# Substitutions in a nanobody against gluconokinase

The target is gluconokinase from Dothideomycetidae.

Target sequence: MAAPQAPVADSIAPKNNYTGEKKQLKPTRHRHVWYVTGPAGCGKTTVASFIAGRYSVPYLEGDTFHPPANISKMAAGHPLTDSDRWDWLARVRDAAVNTLSSTSSSSSAPTDGADPISTTSIDPPTHSASSTQASSHDPSSMDGTATPQAVVVTCSGLKKSYRDVLRSVPSGSGIKVHFVYLSLPEEVLYQRVRERVGHYMKESMVRSQIEVLEVPGQDEGDVVSVEAKEKKEVVEGEVREGFERAMAQDEM

Starting nanobody, numbered sequentially along the chain: QLQLVESGGGLVQAGGSMRLSCAASGFIFSYVFGWHRQAPGKQRELVAKIVYGSTSYDDSVKGRFTISRDNTKNTVYLQMNSLKVEDTAVYYCAAEFFHTEGKTTYWGQGTQVTVSS

In silico complex, binder last:
């Protein structure tokens, strides 16, 4: 039997091929960001696809938000450091917050009457990411201008300080942050890396992730911990129960 | 899953030019792109690579081939000039998505380029 040819875990945002039962979310007091976290190989993409598909919410692949410098570094074969991650984590958080925003009105703001002469002369957005001009195409959630109640985001989030950046949403935004932490024994992580894509991820990189991993403890009350070594259906059941319990607590 | 479709191949006389296109099914901004080729009986080899605005080329094509990308059209190009018979191959578009723990590579189906003498 040939080794698996296609990477599965930690792949970029998968197509939403969910075919299971859907559930419409009841109205909630807040909007919600759900991060699916854990080390490489723990099944983040599978769980995120399940949440996105079952509850019809957007799915963001956190690794798509790396700044160009990080991509260039990784393409040259160099690992990222903590200092390389702070900008990336803020970009992930901001993308999640923006996905939940209903305030994308482009009409001129009348706040002081000294607005720019023309909106077409708005400064070139050298600071603001220009990704929005690349495609105003919402995959599914912008139909009828509805703003989603939740967004699911994959991000490894291995240290508490990384999760704290993800938690740092704007004050008064009406957004709550949650984590689904996928727990896996160290031995299983090594096994999954060995079996995946001809070992393109070195065991030394897995060991590095395990060494830096700060497992969420009781002091992180926004975490749903799930044992990811279980069968897919069991993992999805535990995720469903934790997700729905948290969302139900926020129902109007 | 990102889908890639190459086009623009065909028959061309030596010394001629040809432009290959690689159309992607989604946003390409976060991807590193490469063109690879496989001549009959040979291994697939990287010919050109683009990391945002930074490009690199195999020595056999430097000065003759140019890789470029248009993020607004989700398309990557390979302009091939001064073609030689030894450029005859199936040309494949590859997209690499980097995650913090490794990478995923997506491949197109390939397009045949035949350079006649």
């Amino acid at each position: 039997m040939a080794a698996p040819q296609a990477p599965v875990a930690d792949s970029i945002a998968p197509k939403n091929n969910y075919t299971g039962e859907k559930k419409q979310l009841k109205p909630t007091r807040h909007r919600h960001v759900w991060y699916v976290t854990g080390p490489a190989g723990c099944g983040k993409t599978t769980v995120a696809s399940f949440i996105a598909g079952r509850y019809s919410v957007p799915y963001l692949e956190g690794d798509t938000f790396h700044p160009p410098a990080n991509i260039s570094k990784m393409a040259a074969g160099h690992p990222l450091t903590d200092s390389d991650r702070w900008d990336w984590l803020a970009r992930v958080r901001d993308a999640a917050v923006n996905t939940l925003s209903s305030t994308s009105s482009s009409s001129s703001a009348p706040t002081d009457g000294a607005d720019p002469i023309s909106t077409t002369s708005i400064d070139p957005p050298t600071h603001s990411a220009s990704s929005t001009q690349a495609s105003s195409h919402d995959p599914s959630s912008m139909d009828g201008t509805a703003t989603p109640q939740a967004v699911v985001v994959t991000c490894s989030g291995l240290k508490k300080s990384y999760r704290d950046v993800l938690r740092s949403v704007p004050s008064g935004s009406g957004i709550k942050v949650h984590f689904v932490y996928l727990s896996l024994p160290e031995e299983v992580l090594y096994q999954r890396v060995r079996e995946r894509v001809g070992h393109y991820m070195k065991e030394s990189m897995v060991r590095s992730q395990i060494e830096v991993l700060e497992v969420p403890g009781q002091d992180e009350g926004d975490v749903v911990s799930v044992e990811a070594k279980e069968k897919k259906e069991v993992v999805e059941g535990e995720v469903r129960e934790g997700f729905e319990r948290a969302m139900a607590q926020d129902e109007m | 899953q990102l889908q890639l479709v190459e086009s623009g191949g065909g028959l061309v006389q030596a010394g001629g030019s040809m432009r290959l296109s690689c159309a992607a099914s989604g946003f390409i901004f976060s991807y590193v792109f490469g063109w690879h080729r496989q001549a009959p009986g040979k291994q697939r080899e990287l010919v050109a690579k683009i990391v945002y605005g930074s490009t690199s080329y195999d020595d056999s094509v430097k000065g003759r081939f140019t890789i470029s990308r248009d993020n607004t059209k989700n398309t990557v190009y390979l302009q091939m000039n001064s073609l030689k018979v030894e450029d005859t191959a199936v040309y494949y578009c590859a997209a690499e998505f980097f995650h913090t723990e490794g990478k995923t590579t997506y491949w197109g189906q390939g397009t045949q380029v035949t350079v006649s003498s």

Every structure and effect on binding described here was computed, and none was measured in an experiment.

## Trial 1: K103F

K103F, in the nanobody's CDR3, was predicted to improve binding. The lysine had only grazed target Y200, whereas the phenylalanine packed against it, and the backbones of the two residues formed a hydrogen bond. An aromatic ring plausibly offered the tyrosine a better surface than a flexible, charged chain.

The pose also shifted. Binder H99 gained a hydrogen bond to target D63, and binder T105 made a backbone hydrogen bond with target G198. Binder E101 left target A40 and the like charge of D63, and formed a salt bridge with target R85. The benefit may therefore have been spread along the loop. This variant became the parent.

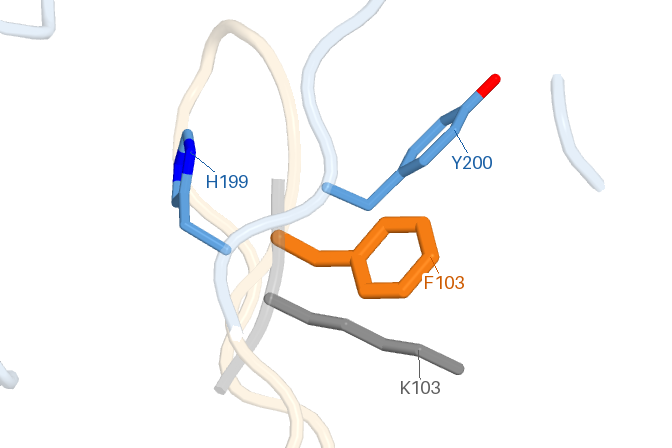
K103F beside target H199 and Y200, with the old side chain in gray, the new one in orange and target residues in blue. Only one of the repeated predictions is pictured each time, with dashes for its possible hydrogen bonds; a bond that most other predictions lack is treated as absent in the text.

## Trial 2: Y52F

Predicted affinity was higher with Y52F, which removed a hydroxyl group from CDR2. Both rings lay against target P68 and I71, on a helix. As the pose adjusted, binder F27 reached target I12 and binder F98 lost touch with target I71.

Proline and isoleucine form a nonpolar patch that may suit a ring without a polar tip, although the unchanged partners of position 52 left the cause uncertain. Y52F was carried forward alongside K103F.

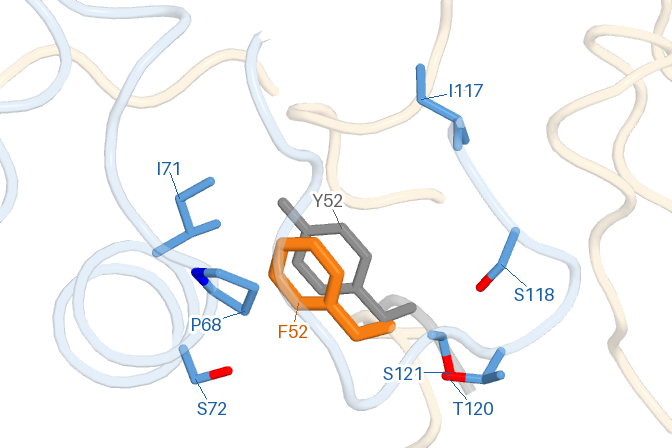
Y52F with target residues including P68, I71 and S72.

## Trial 3: S30I

The CDR1 variant S30I was expected to be a much weaker binder than the parent. Serine had rested against target T64 and hydrogen-bonded to its backbone. The variant could not be placed reliably on the target, so its contacts were unknown. Isoleucine has no hydroxyl to make that bond, and its branched side chain may also have crowded the site. S30 was retained.

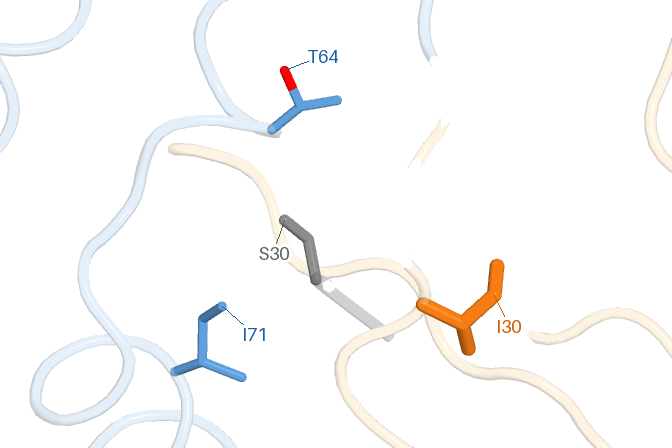
S30I overlaid on the parent's pose, near target T64 and I71.

## Trial 4: S30L

Leucine at the same position, S30L, gave a far lower predicted affinity. Again, no dependable pose emerged. Leucine branches farther from the backbone than isoleucine, but it is just as large and just as unable to replace serine's hydrogen bond to target T64. Together, these trials suggested a need for small size, a hydroxyl or both. The parent was unchanged.

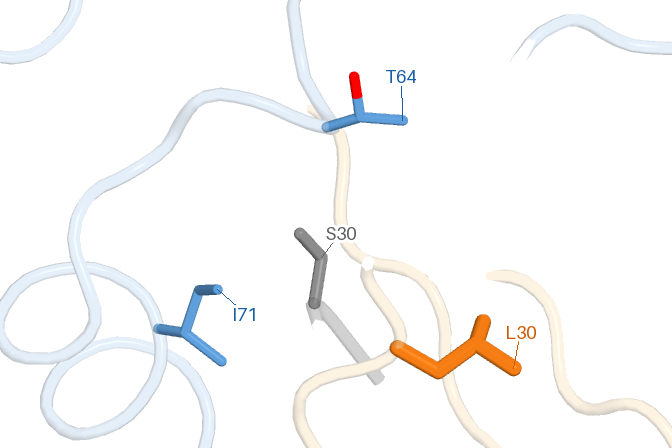
S30L laid onto the parent's pose, with target T64 and I71.

## Trial 5: F52L and F103M

Combining F52L in CDR2 with F103M in CDR3 was predicted to impair binding. Leucine still touched target P68 but no longer reached I71. Methionine stayed against target Y200, though without the backbone hydrogen bond. Elsewhere, binder V51 parted from target S72, and binder T105 lost its backbone bond with target G198.

Each substitution replaced a ring with a more slender side chain, which may have supported its loop less well. Their separate effects could not be told apart, and neither was kept.

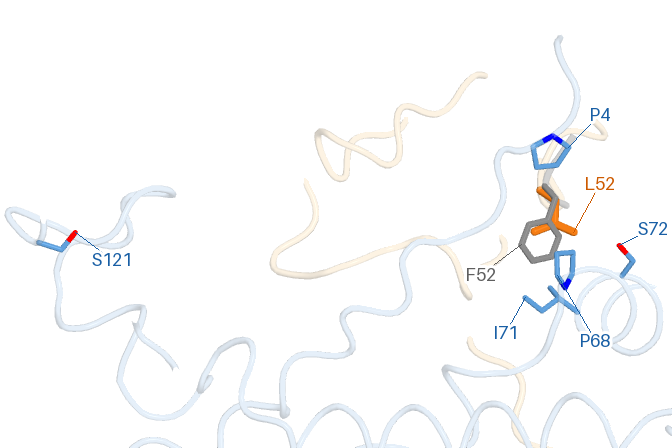
F52L with target residues including P68, I71 and S72.

## Trial 6: V51W

With V51W in CDR2, predicted affinity was much lower. Valine had fitted against target S72 and A75, while the tryptophan variant had no trustworthy modelled position. Those small helical residues let a partner come close to the target's backbone, so there was probably little room for a bulky indole ring. The parent kept its valine.

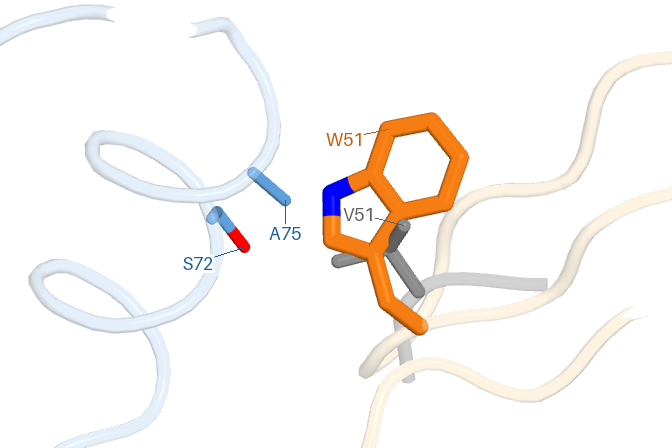
V51W superimposed on the parent's pose, beside target S72 and A75.

## Trial 7: F27V and F52R

F27V in CDR1 and F52R in CDR2 were together predicted to impair binding severely. In the parent, F27 had lain against target S11 and I12, and F52 against target P68 and I71. How the variant would sit was uncertain.

Valine may have been too short to reach the first patch, and arginine would have brought a charge to the nonpolar second one. Either or both could have been responsible, and the pair was discarded.

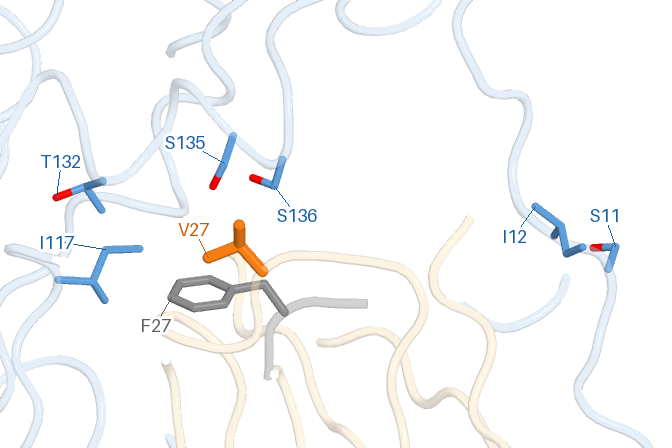
F27V with target residues including S11 and I12.

## Trial 8: H99K

H99K, in CDR3, was expected to make a far weaker binder. Histidine had hydrogen-bonded to target D63 and leaned on target H199. Lysine might seem a natural partner for an aspartate, yet the variant yielded no reliable complex. The site probably depended on a compact ring that combined packing with a well-aimed hydrogen bond, which a positive charge alone could not replace. H99 stayed.

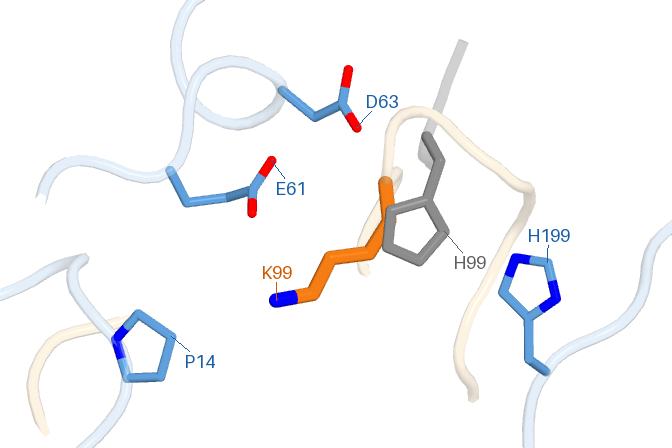
H99K placed on the parent's pose, among target P14, E61, D63 and H199.

## Trial 9: F97Y

Adding a hydroxyl in CDR3 through F97Y lowered predicted affinity sharply. Tyrosine kept the ring's contacts with target E61, D63 and T64, and even added a hydrogen bond to the backbone of T64. However, binder S30 lost its own bond to that residue's backbone.

The new hydroxyl may have displaced the serine, a reading consistent with the poor results of replacing S30 directly. A new hydrogen bond has to be weighed against whatever it disrupts. F97Y was dropped.

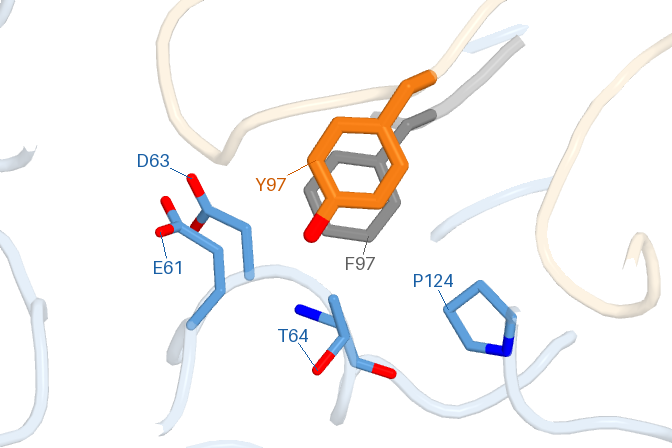
F97Y with target E61, D63, T64 and P124.

## Trial 10: T104I

The CDR3 substitution T104I was predicted to impair binding greatly. Threonine had made only glancing contact with target G198 and H199, and the variant's placement was too uncertain to interpret, so the contacts did not explain a loss this large. One possibility was a disturbance of the neighboring binder residues F103 and T105, whose backbones bonded to the target. T104 was retained.

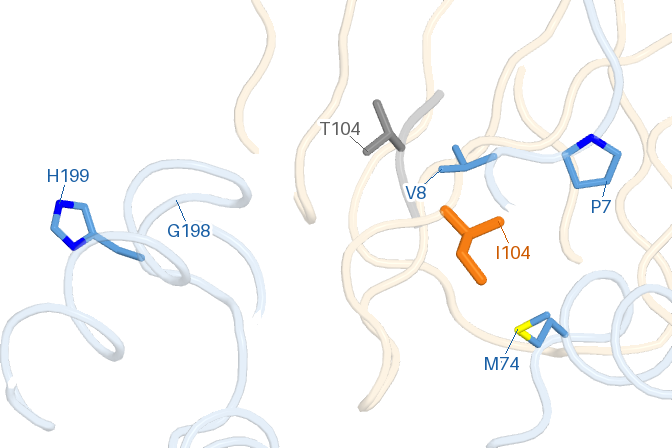
T104I with target residues including G198 and H199.

## Trial 11: E101W

The variant carrying E101W in CDR3 was expected to be a weaker binder. In this parent, glutamate had packed against target M201 and Q209. Tryptophan kept those partners and also reached target L158, S208 and V212, while binder F27 lost contact with target I12.

The wider reach of the large ring may have come at the cost of fit elsewhere, though the contacts did not settle the cause. The substitution was not carried forward.

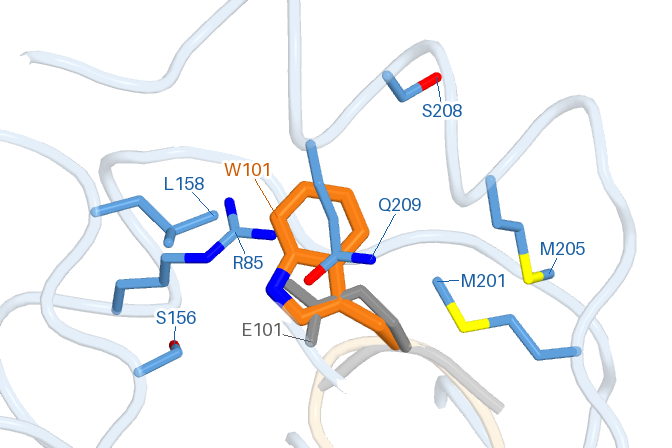
E101W with target residues including L158, M201, S208 and Q209.

## Trial 12: F27R and F98Y

Predicted affinity was higher when F27R in CDR1 was paired with F98Y in CDR3. Position 27 traded its packing against target S11 and I12 for a salt bridge with target D10. At position 98, tyrosine covered target M74 and A75 just as phenylalanine had.

Pairing arginine with an acidic side chain was the more visible change, but neither substitution was tried alone, so the gain belonged to the pair. Both joined K103F and Y52F in the new parent.

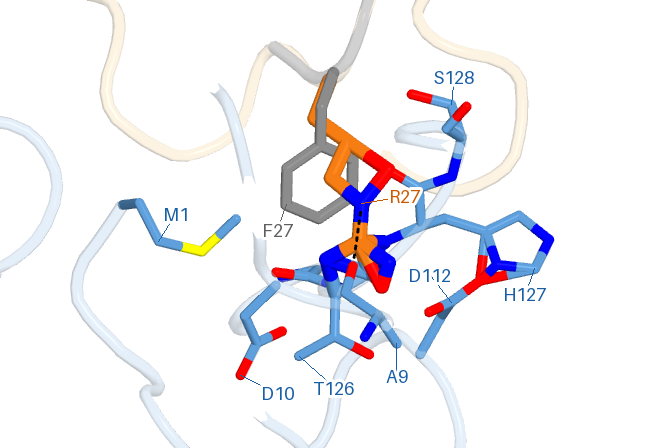
F27R with target residues including A9 and D10.

## Trial 13: H99I

H99I, in CDR3, left predicted affinity far below the new parent's. The histidine had still been bonded to target D63 and in contact with target H199, and the variant gave no credible pose for comparison. Isoleucine's side chain cannot form a hydrogen bond. Since lysine had also fared badly, histidine's combination of shape and polarity seemed to matter, and it was kept.

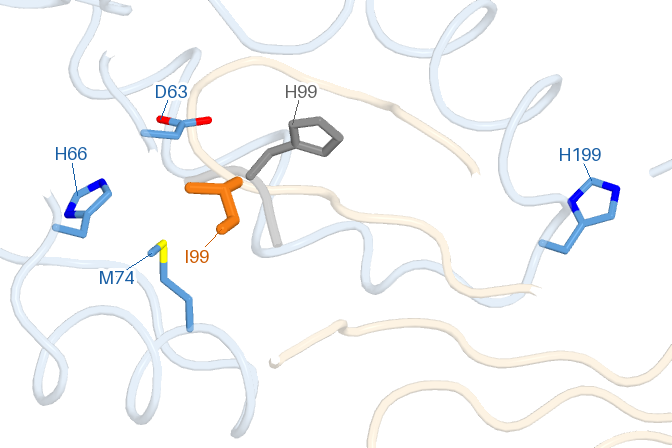
H99I among target D63, H66, M74 and H199.

## Trial 14: G102I

Introducing a side chain into CDR3 with G102I was predicted to impair binding. Glycine had only brushed target H199, Y200, M201 and M205, whereas isoleucine pressed against target A40, Y200 and M201. The pose shifted, and binder R27 picked up target I12. At the same time, binder E101 lost target M201, and the backbone bond between binder T105 and target G198 disappeared.

Glycine's small size or flexibility may have allowed the loop to line up with the target's backbone. G102 remained in the parent.

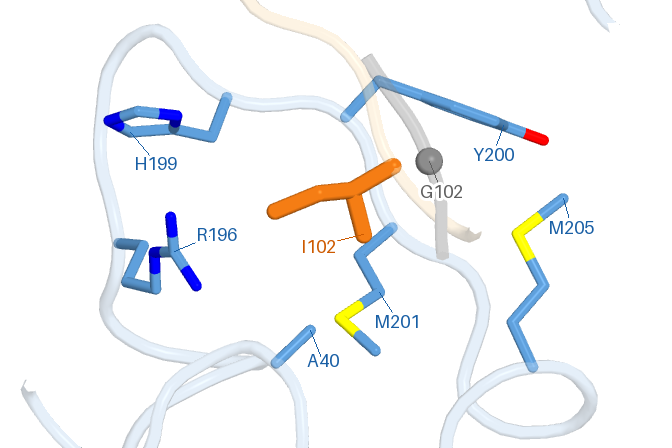
G102I with target residues including A40, Y200 and M201.

## Trial 15: F52D

A weaker binder was expected from F52D in CDR2. Aspartate kept the ring's contact with target P68 but not with I71. In the altered pose, binder F29 came away from target P68, and binder T100 gave up a hydrogen bond to target H66 while gaining contact with target W88.

A short, charged side chain was probably a poor match for this nonpolar patch, in keeping with the earlier preference for phenylalanine over tyrosine. F52 was retained.

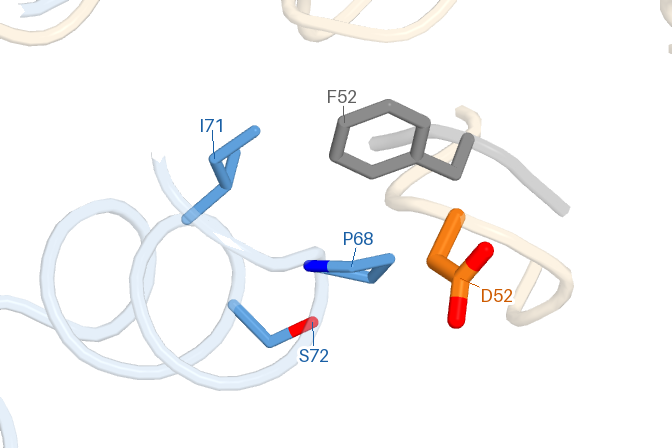
F52D beside target P68, I71 and S72.

## Trial 16: Y98K

Predicted affinity was much lower with Y98K in CDR3. The tyrosine had rested on target M74 and A75, and no convincing arrangement was found for the lysine variant. Both phenylalanine and tyrosine had packed here, which suggested that this hydrophobic surface preferred a broad ring to a thin chain ending in a charge. The parent stood.

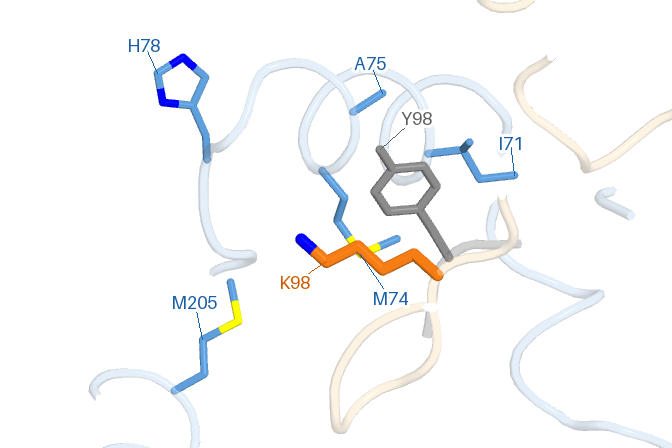
Y98K overlaid on the parent's pose, with target residues including I71, M74 and A75.

## The best design

The best design came from trial 12 and carried F27R, Y52F, F98Y and K103F. It was expected to be a far stronger binder than the starting nanobody, and its interface was modelled with confidence.

Final sequence: QLQLVESGGGLVQAGGSMRLSCAASGRIFSYVFGWHRQAPGKQRELVAKIVFGSTSYDDSVKGRFTISRDNTKNTVYLQMNSLKVEDTAVYYCAAEFYHTEGFTTYWGQGTQVTVSS

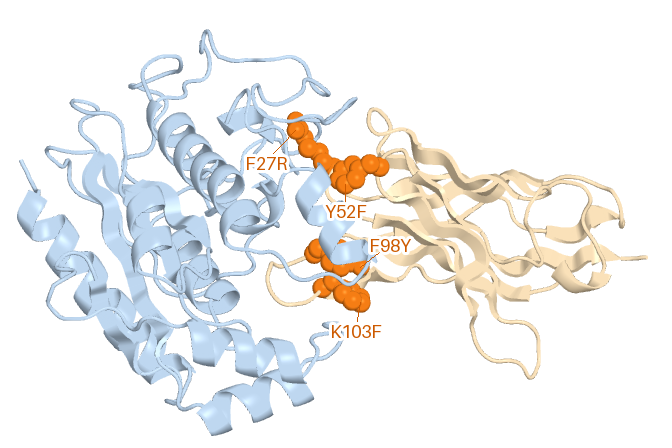
The whole final complex, with the target in pale blue, the binder in pale orange and side chains that differ from the start as orange spheres.

## What this target wants from a binder

The predictions favored aromatic rings at several binder positions: F52 on target P68 and I71, F97 on target E61, D63 and T64, Y98 on target M74 and A75, and F103 on target Y200. Phenylalanine was preferred to tyrosine at both 52 and 97.

They also favored closely fitted polar groups. Binder S30 bonded to the backbone of target T64, binder H99 to target D63, and binder T100 to target D63 and H66. The backbones of binder F103 and T105 paired with target Y200 and G198. Arginine at binder position 27, facing target D10, was favored in combination with Y98.

The predictions argued against extra bulk at binder positions 30, 51, 101 and 102, isoleucine at 104, charged replacements for the rings at 52 and 98, and lysine or isoleucine in place of H99. Overall, they favored covering the target's nonpolar patches with rings while leaving the hydrogen bonds to its backbone undisturbed.